# Side-chain swaps in an antibody Fv against a phasin domain-containing protein

The target is a phasin domain-containing protein from Pseudomonadota.

Target sequence: MTTIDELETKSKEAITHATELNETLVEGASKATKETGIFYKRIIEGKPTDLYHITNAFKKIMANNIEATQQFFNSFKK

Starting Fv, numbered sequentially along each chain (H: heavy, L: light; target residues take no prefix): VH: EVQLVQSGAEVKKPGSSVKVSCKASGGSFSRAIISWVRQAPGQGLEWMGGIFPIFGTPNYAQKFQGRVTITADESTSTAYMELSSLRSEDTAVYYCARRVLDYSQGSYVVDSWGQGTLVTVSS VL: NFMLTQPHSVSESPGKTVTISCTRSSGSISVSFIYWYQQRPGSAPTTVIYRDDELFSGVPDRFSGSIDSSSNSASLTISGLKTEDEADYYCQSIELISRIMVFGGGTKLTVL

Predicted starting complex, target first:
Amino acid sequence: MTTIDELETKSKEAITHATELNETLVEGASKATKETGIFYKRIIEGKPTDLYHITNAFKKIMANNIEATQQFFNSFKK
Amino acid sequence: EVQLVQSGAEVKKPGSSVKVSCKASGGSFSRAIISWVRQAPGQGLEWMGGIFPIFGTPNYAQKFQGRVTITADESTSTAYMELSSLRSEDTAVYYCARRVLDYSQGSYVVDSWGQGTLVTVSS
Amino acid sequence: NFMLTQPHSVSESPGKTVTISCTRSSGSISVSFIYWYQQRPGSAPTTVIYRDDELFSGVPDRFSGSIDSSSNSASLTISGLKTEDEADYYCQSIELISRIMVFGGGTKLTVL
């Protein structure tokens, strides 16, 4: 039975999953932006910088975003 | 400016359920995440779950999966947390908290906490 | 999943500076924000720090937050300690994929 109620339920589930993905991406992007700002501030101030650390942080944030995106699309499989 | 007002204290028997309400005023209810956090006597804060009220689908901590139900009613700006199969170790103060996206900073922040609801589970 | 570990208690005299640590057990502390909350006896928590080091509205600037990636820890620093700062302090982070909130065990600050 595919009723208006059933379609409404599936639509709310899809929007919820999209909202969940958006929360993860927003926090990740914001953290990456902050880490980038700290890195450039240290360069401007002539302080020691750790390129490996900033690169690893970005890689981990990107991996989280990829996994969250995969979980989002997988939520539509039955 | 945003206020979260919770329902009053409750005394419950083991095996029963409790439903705590959290009414928001002075801000957007639909664009926030309402989270539930509890605190047993003398203990720390423990996250139970949260909900995006506009969509109505909650997220639960694994520890409470199957026992907790979190819902929201946009028309009354009220979120609810129901905990079933109560045990004595569920005695705690239960808080709701509002997490909002701070557009100026591009990140989420808890900008309001409810006053807390004491739930006592005693035999 | 990860845990956040805080000292059970710290104490210091009025006017001095105290630092409360928050160490992440697994995964890098640099991949998600740290938040700090103050809870006075008998009261609900209130937000002190968000985004690692940003003061929440109304919080005195003698409060500050920082991250030390080498020790995988965050710190809340309170300078010019006042007796009104006596409270429990909790750090918190989010596991971004599952969107769960993780709280530290809490630190009781005593101002002697």

Every structure and every effect on binding described here is computed rather than measured.

## H:p.Phe55Leu/H:p.Gly106Ala

From the prediction, it seems that this variant binds about as strongly as its parent, the starting Fv. In CDR-H2, H:Phe55 lies against target Ile15, Thr16 and Thr19, and the smaller leucine gives up only Thr19. In CDR-H3, H:Ala106 keeps the glycine's backbone hydrogen bond to target Ser30. Neither swap is kept.

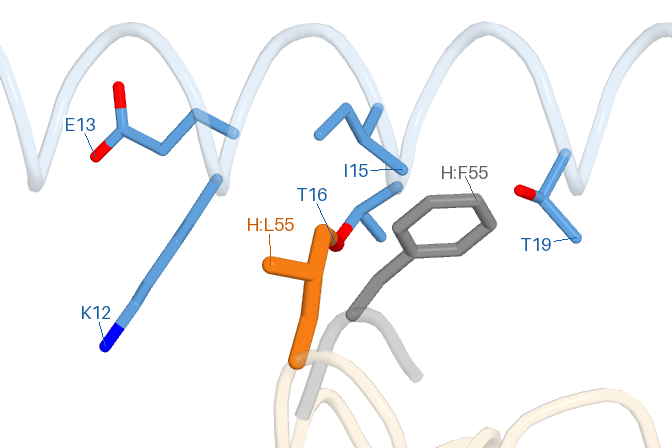
H:p.Phe55Leu, with the old side chain in gray, the new one in orange, and target residues including Ile15, Thr16 and Thr19 in blue. Dashes in these pictures mark polar contacts in a single prediction; the description keeps to bonds found in a majority of the models.

## L:p.Ser32Ala

This swap is predicted to be neutral for binding, relative to the parent. Serine and alanine both just graze target Lys31 from CDR-L1, so the hydroxyl probably contributes little. Elsewhere, H:Gln105 gains a backbone hydrogen bond to target Ser30. The parent stays.

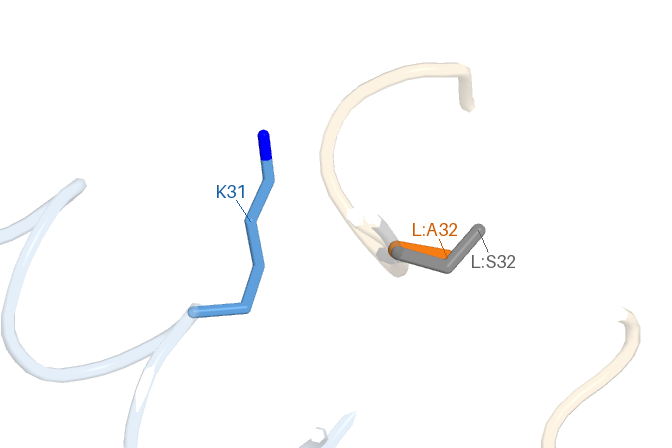
L:p.Ser32Ala beside target Lys31.

## H:p.Leu101Phe

This variant behaves as an improved binder in the modelling and becomes the parent. H:Leu101 in CDR-H3 hardly reaches target Val26, whereas phenylalanine rests on Glu23, Val26 and Glu27. The ring plausibly fills space over this turn of helix, where even the glutamates offer nonpolar methylene groups.

The neighbours adjust too. H:Tyr103 gains a hydrogen bond to target Asn22, H:Tyr108 one to Glu23, and H:Gln105 a backbone bond to Ser30. Meanwhile H:Arg99 loses its salt bridge to Glu23, and H:Tyr108 lets go of Glu27.

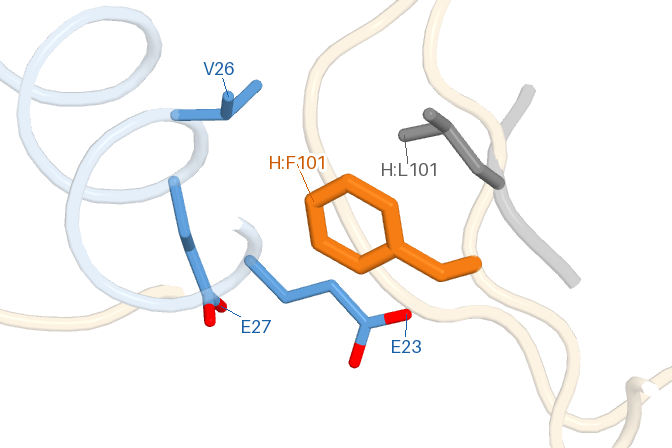
H:p.Leu101Phe with target Glu23, Val26 and Glu27.

## L:p.Asp52Ser/L:p.Arg99Thr

This pair greatly weakens predicted affinity and is dropped. In the parent, L:Asp52 in CDR-L2 forms a salt bridge with target Lys31 and leans on Lys34. L:Arg99 in CDR-L3 pairs with target Glu23 and hydrogen-bonds to Thr24 and the Glu20 backbone. The variant cannot be placed reliably on the target, so its contacts are unknown. Losing complementary charges is a reasonable explanation, but I cannot divide the cost between the swaps.

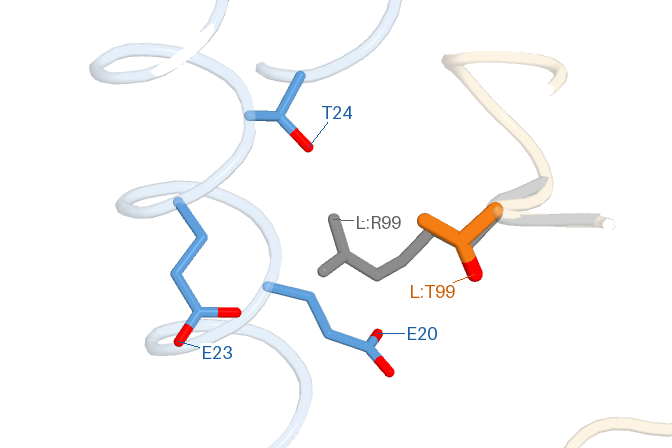
L:p.Arg99Thr, with the variant laid onto the parent's pose, beside target Glu20, Glu23 and Thr24.

## H:p.Thr57Gln

Applied to the parent, this swap yields a binder predicted to be equivalent, and it is not kept. H:Thr57 in CDR-H2 hydrogen-bonds to target Thr16. Glutamine loses that bond but still touches Thr16 and extends to Glu13, apparently an even trade.

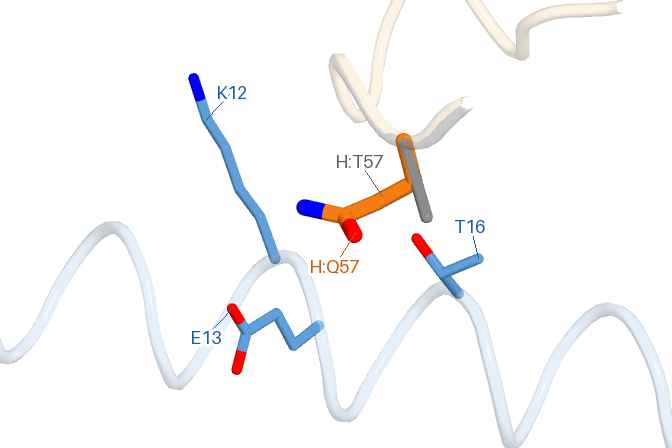
H:p.Thr57Gln with target Lys12, Glu13 and Thr16.

## H:p.Thr57Arg

Following this swap, the Fv is expected to bind about as strongly as before. Arginine stays against target Thr16 and exchanges the hydrogen bond there for a salt bridge to Glu20, while L:Arg99 loses its bond to Thr24. The new charge pair may only repay those losses. The parent keeps its threonine.

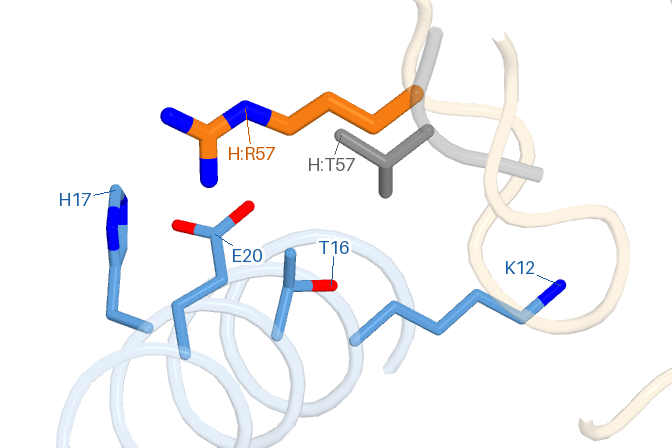
H:p.Thr57Arg with target Lys12, Thr16, His17 and Glu20.

## H:p.Phe52Ser/L:p.Arg99Trp

It seems from the modelling that this variant binds far less strongly than the parent, and it is discarded. H:Phe52 in CDR-H2 rests on target Thr19 in the parent, and L:Arg99 engages Glu20, Glu23 and Thr24. No trustworthy arrangement of the new complex emerges. Serine removes a ring, and tryptophan puts uncharged bulk beside acidic residues; either or both could be responsible.

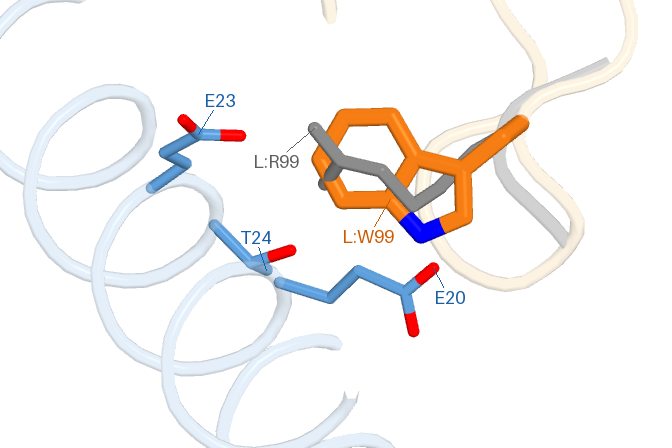
L:p.Arg99Trp with target Glu20, Glu23 and Thr24.

## H:p.Phe52Arg/L:p.Ser32Gln

Together these swaps are predicted to benefit binding, and both enter the parent. H:Arg52 trades the ring's contact with target Thr19 for a salt bridge to Glu23, and H:Tyr108 settles back against Glu27. L:Gln32 only skims target Glu27 and Lys31. A positive charge suits this acidic stretch of helix, which makes the arginine a tempting explanation, although this variant does not separate the swaps.

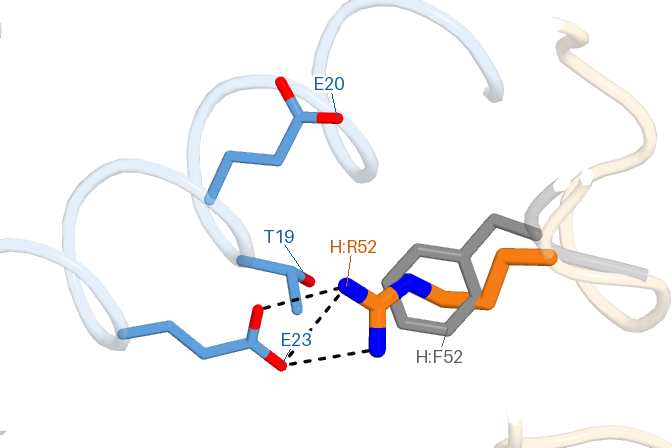
H:p.Phe52Arg with target Thr19, Glu20 and Glu23.

## H:p.Tyr103Gln/L:p.Ser30Asn

As modelled, this variant behaves much like the parent, which stays. In CDR-H3, H:Tyr103 hydrogen-bonds to target Asn22 and covers Val26, while glutamine scarcely meets either. In CDR-L1, L:Asn30 replaces the serine's hydrogen bond to target His53 with a contact on Ala57. A new salt bridge from L:Arg99 to Glu27 may offset the losses.

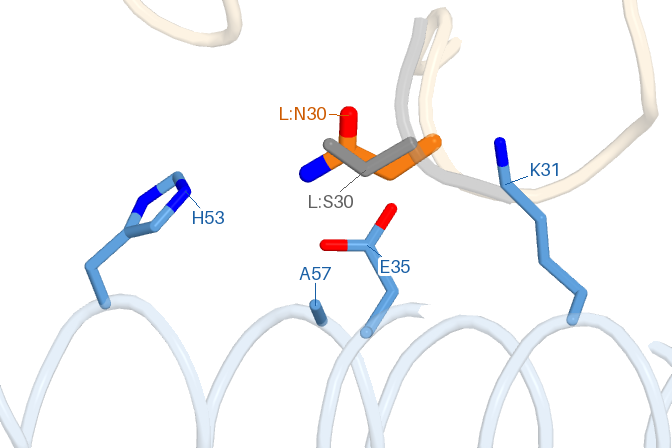
L:p.Ser30Asn with target Lys31, Glu35, His53 and Ala57.

## L:p.Val31Ala/L:p.Gln32Ser

These CDR-L1 swaps leave predicted affinity about where it is and are not carried forward. L:Val31 touches target Lys60 and Ile61, and alanine retains only Lys60. The restored L:Ser32 makes a backbone hydrogen bond to target Lys31, which the glutamine merely brushes. This hints that L:Gln32 is dispensable, though the accompanying swap clouds the comparison.

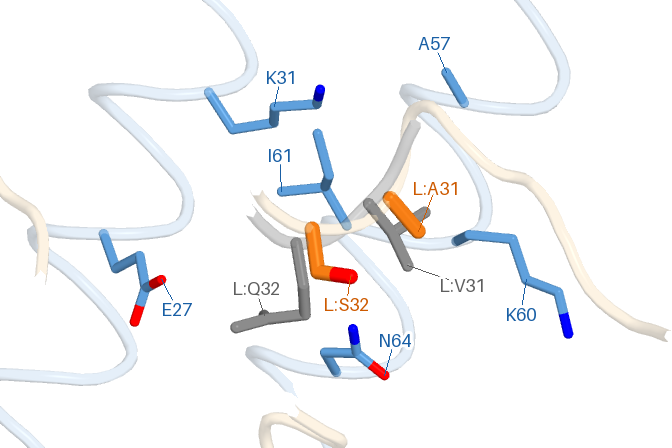
L:p.Val31Ala/L:p.Gln32Ser among target residues including Lys31, Lys60 and Ile61.

## H:p.Arg52Tyr/L:p.Leu96Phe

This pair yields a binder computed to be on a par with the parent, so neither swap is retained. H:Tyr52 replaces the salt bridge to target Glu23 with a hydrogen bond and lays its ring along Thr16, Thr19 and Glu20. Broader packing may make up for the missing charge. In CDR-L3, L:Phe96 keeps the leucine's contact with target Asn64 but exchanges Thr24 for Glu67.

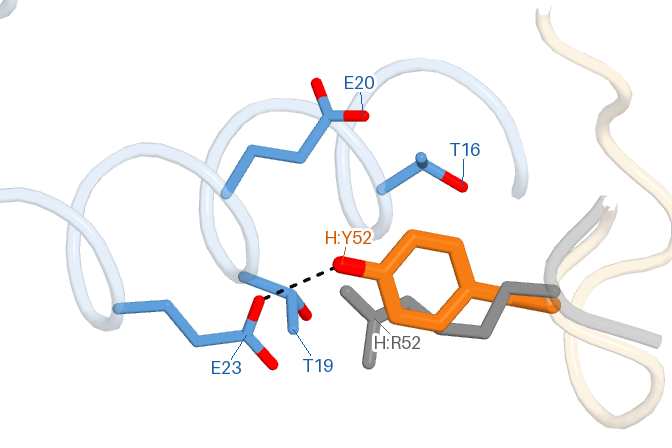
H:p.Arg52Tyr with target Thr16, Thr19, Glu20 and Glu23.

## H:p.Arg52Leu/L:p.Gly27Thr

After these swaps, the Fv is predicted to bind more weakly, and the parent stands. H:Leu52 cannot pair with target Glu23 and finds no lasting contact instead. H:Tyr103 shifts from Val26 to Glu23, H:Tyr108 leaves Glu27, and H:Thr57 loses its bond to Thr16. In CDR-L1, L:Thr27 just reaches target Lys60, where glycine has no stable partner. I suspect the lost salt bridge, without being able to clear the threonine.

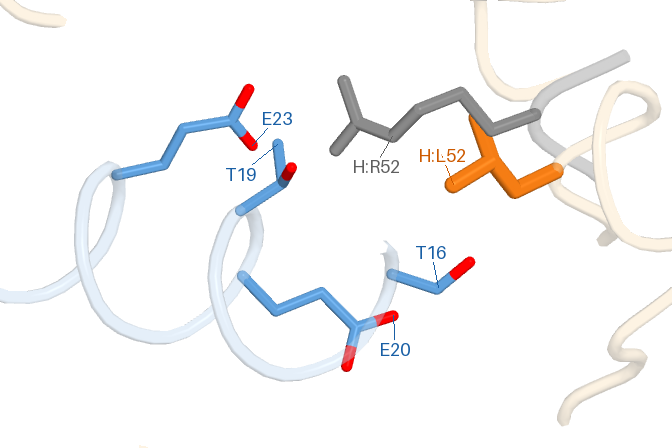
H:p.Arg52Leu with target Thr16, Thr19, Glu20 and Glu23.

## H:p.Gly106Trp/L:p.Arg51Trp

In the prediction, this variant appears to bind far less strongly than the parent, and it is dropped. L:Arg51 in CDR-L2 hydrogen-bonds to target Ser30 and lies along Lys34. Tryptophan removes the like-charge encounter with that lysine, but also the bond and most of the contact. H:Trp106 presses on target Val26, where glycine lightly touches Val26, Glu27 and Ser30. The lost bond, or the difficulty of fitting large rings near Ser30, could explain the fall.

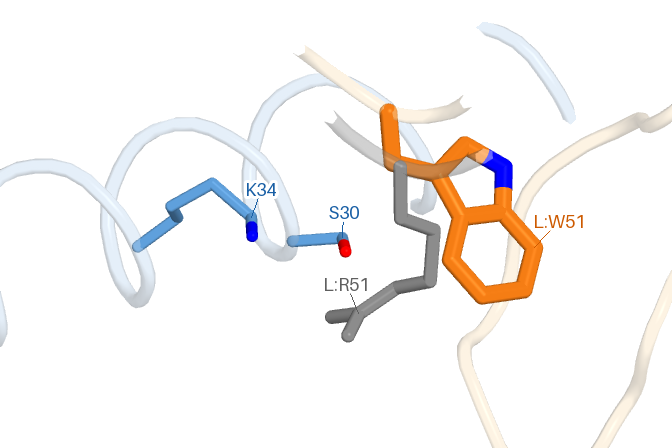
L:p.Arg51Trp with target Ser30 and Lys34.

## H:p.Tyr108Lys/L:p.Tyr35His

This combination is expected to be neutral for binding and is not kept. H:Tyr108 in CDR-H3 hydrogen-bonds to target Glu23 and lies over Glu23 and Glu27. Lysine instead forms salt bridges with Glu20 and Glu23, suggesting that this patch accepts charge in place of a polar ring. L:His35 loses only the tyrosine's faint contact with Glu27.

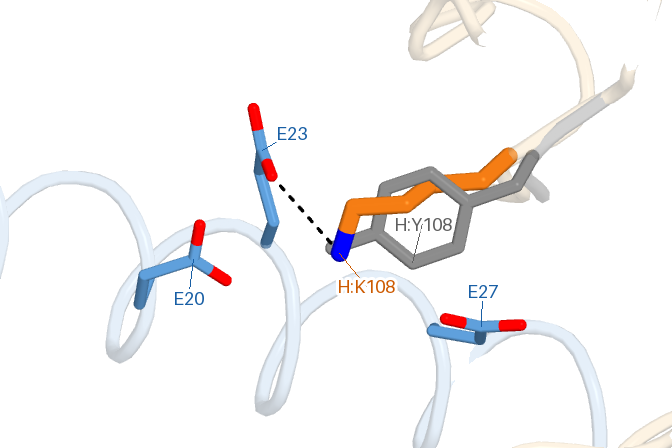
H:p.Tyr108Lys with target Glu20, Glu23 and Glu27.

## H:p.Arg52Ser/L:p.Ser30His

This variant behaves as a compromised binder in the modelling and is set aside. H:Ser52 loses the salt bridge to target Glu23 and holds nothing else, and its heavy-chain neighbours rearrange as they do with leucine. L:His30 gives up the serine's bond to target His53, bonding to Glu35 and touching Ala57 instead. A similar loss alongside a different light-chain swap strengthens the inference that H:52 should reach Glu23.

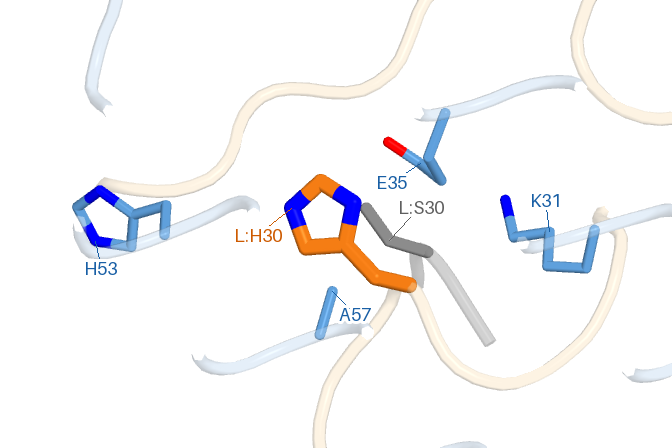
L:p.Ser30His with target Lys31, Glu35, His53 and Ala57.

## H:p.Tyr103His

This swap leaves computed affinity essentially as it is, and the parent stays. Histidine makes only glancing contact with target Asn22 and Val26, losing the tyrosine's hydrogen bond and packing. Taken with the glutamine variant, this suggests that those contacts contribute little.

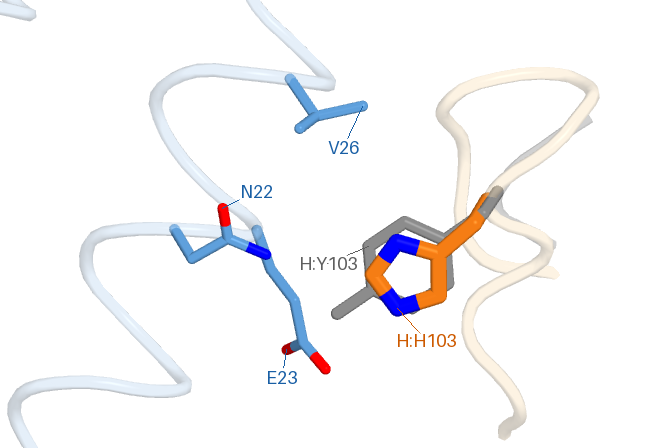
H:p.Tyr103His with target Asn22, Glu23 and Val26.

## L:p.Ile97Val/L:p.Arg99Phe

These CDR-L3 swaps yield a binder predicted to match the parent, and are not kept. L:Ile97 sits against target Glu67, Ala68 and Gln71, whereas valine contacts Glu20. L:Phe99 stays against Glu20 but lacks the arginine's hydrogen bond to Thr24. Elsewhere, L:Tyr35 gains a bond to Glu27 and L:Val31 meets Asn64. In this setting L:99 apparently needs no charge, a caution against blaming the earlier large losses on that arginine alone.

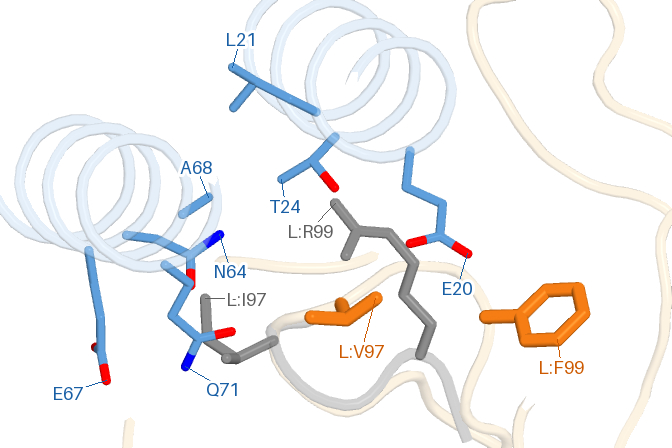
L:p.Ile97Val/L:p.Arg99Phe among target residues including Glu20, Thr24, Glu67, Ala68 and Gln71.

## L:p.Ser28Glu/L:p.Leu96Gly

Following these swaps, the Fv is predicted to bind more strongly, and both are carried forward. In CDR-L1, L:Ser28 touches target Lys60, while the longer glutamate hydrogen-bonds to His53 and lies along His53, Asn56 and Ala57. L:Gly96 gives up the leucine's packing against Thr24 and Asn64, keeping just a trace of the latter.

Nearby, L:Ser30 gains a bond to target Glu35 and L:Val31 moves from Ile61 to Ala57, while L:Ser69 loses its bond to His53. Glutamate's reach and the room left by glycine may both help the light chain settle, but neither is tested alone.

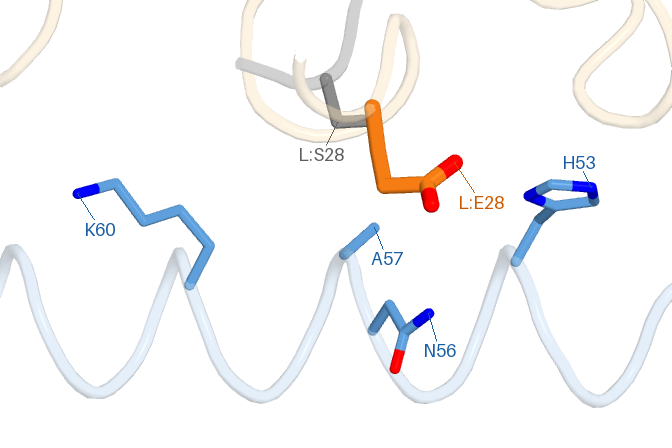
L:p.Ser28Glu with target His53, Asn56, Ala57 and Lys60.

## H:p.Phe52Arg/H:p.Leu101Phe/L:p.Ser28Glu/L:p.Ser32Gln/L:p.Leu96Gly

These accumulated swaps make the best design of the series. It is predicted to bind far better than the starting Fv, and its interface is modelled with confidence.

Final sequence: VH: EVQLVQSGAEVKKPGSSVKVSCKASGGSFSRAIISWVRQAPGQGLEWMGGIRPIFGTPNYAQKFQGRVTITADESTSTAYMELSSLRSEDTAVYYCARRVFDYSQGSYVVDSWGQGTLVTVSS VL: NFMLTQPHSVSESPGKTVTISCTRSSGEISVQFIYWYQQRPGSAPTTVIYRDDELFSGVPDRFSGSIDSSSNSASLTISGLKTEDEADYYCQSIEGISRIMVFGGGTKLTVL

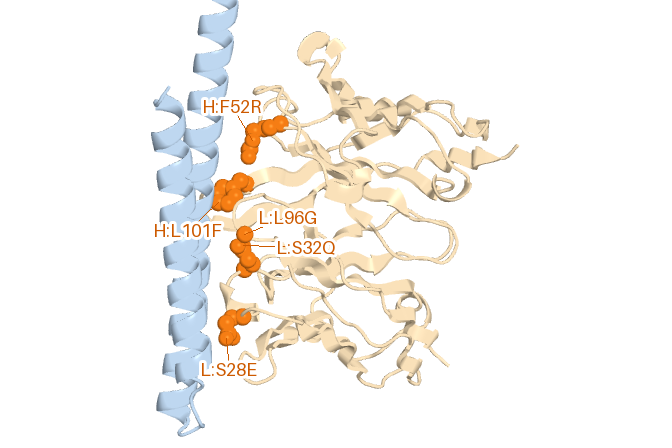
The whole final complex, with the target in pale blue, the binder in pale orange, and side chains that differ from the start as orange spheres.

## What this target wants from a binder

Along the target's acidic stretch of Glu20, Glu23 and Glu27, the predictions favor aromatic packing combined with positive charges or hydrogen-bond donors. Phenylalanine at H:101, covering Glu23, Val26 and Glu27, has the cleanest support because its gain comes from a lone swap. At H:52 they favor a long side chain that bonds to Glu23, either arginine or, apparently, tyrosine. Tyrosine or lysine can serve at H:108, and arginine or, in one pairing, phenylalanine at L:99.

Further along, the helix turns basic. Target Lys31 and Lys34 meet the carboxylates of L:Asp52, L:Asp53 and L:Glu54, while L:Arg51 bonds to Ser30 and L:Phe33 lies alongside. On the helix bearing target His53, the predictions favor glutamate at L:28 together with glycine at L:96, with L:Val31 and L:Ile97 supplying nonpolar contact. H:57 and H:103 tolerate the alternatives tried but gain nothing from them.

The predictions argue against leucine or serine at H:52, against removing the charges at L:52 and L:99 together, and against tryptophan at L:99 or at both H:106 and L:51. Each of these warnings comes from paired swaps, so it applies most firmly to the combinations modelled.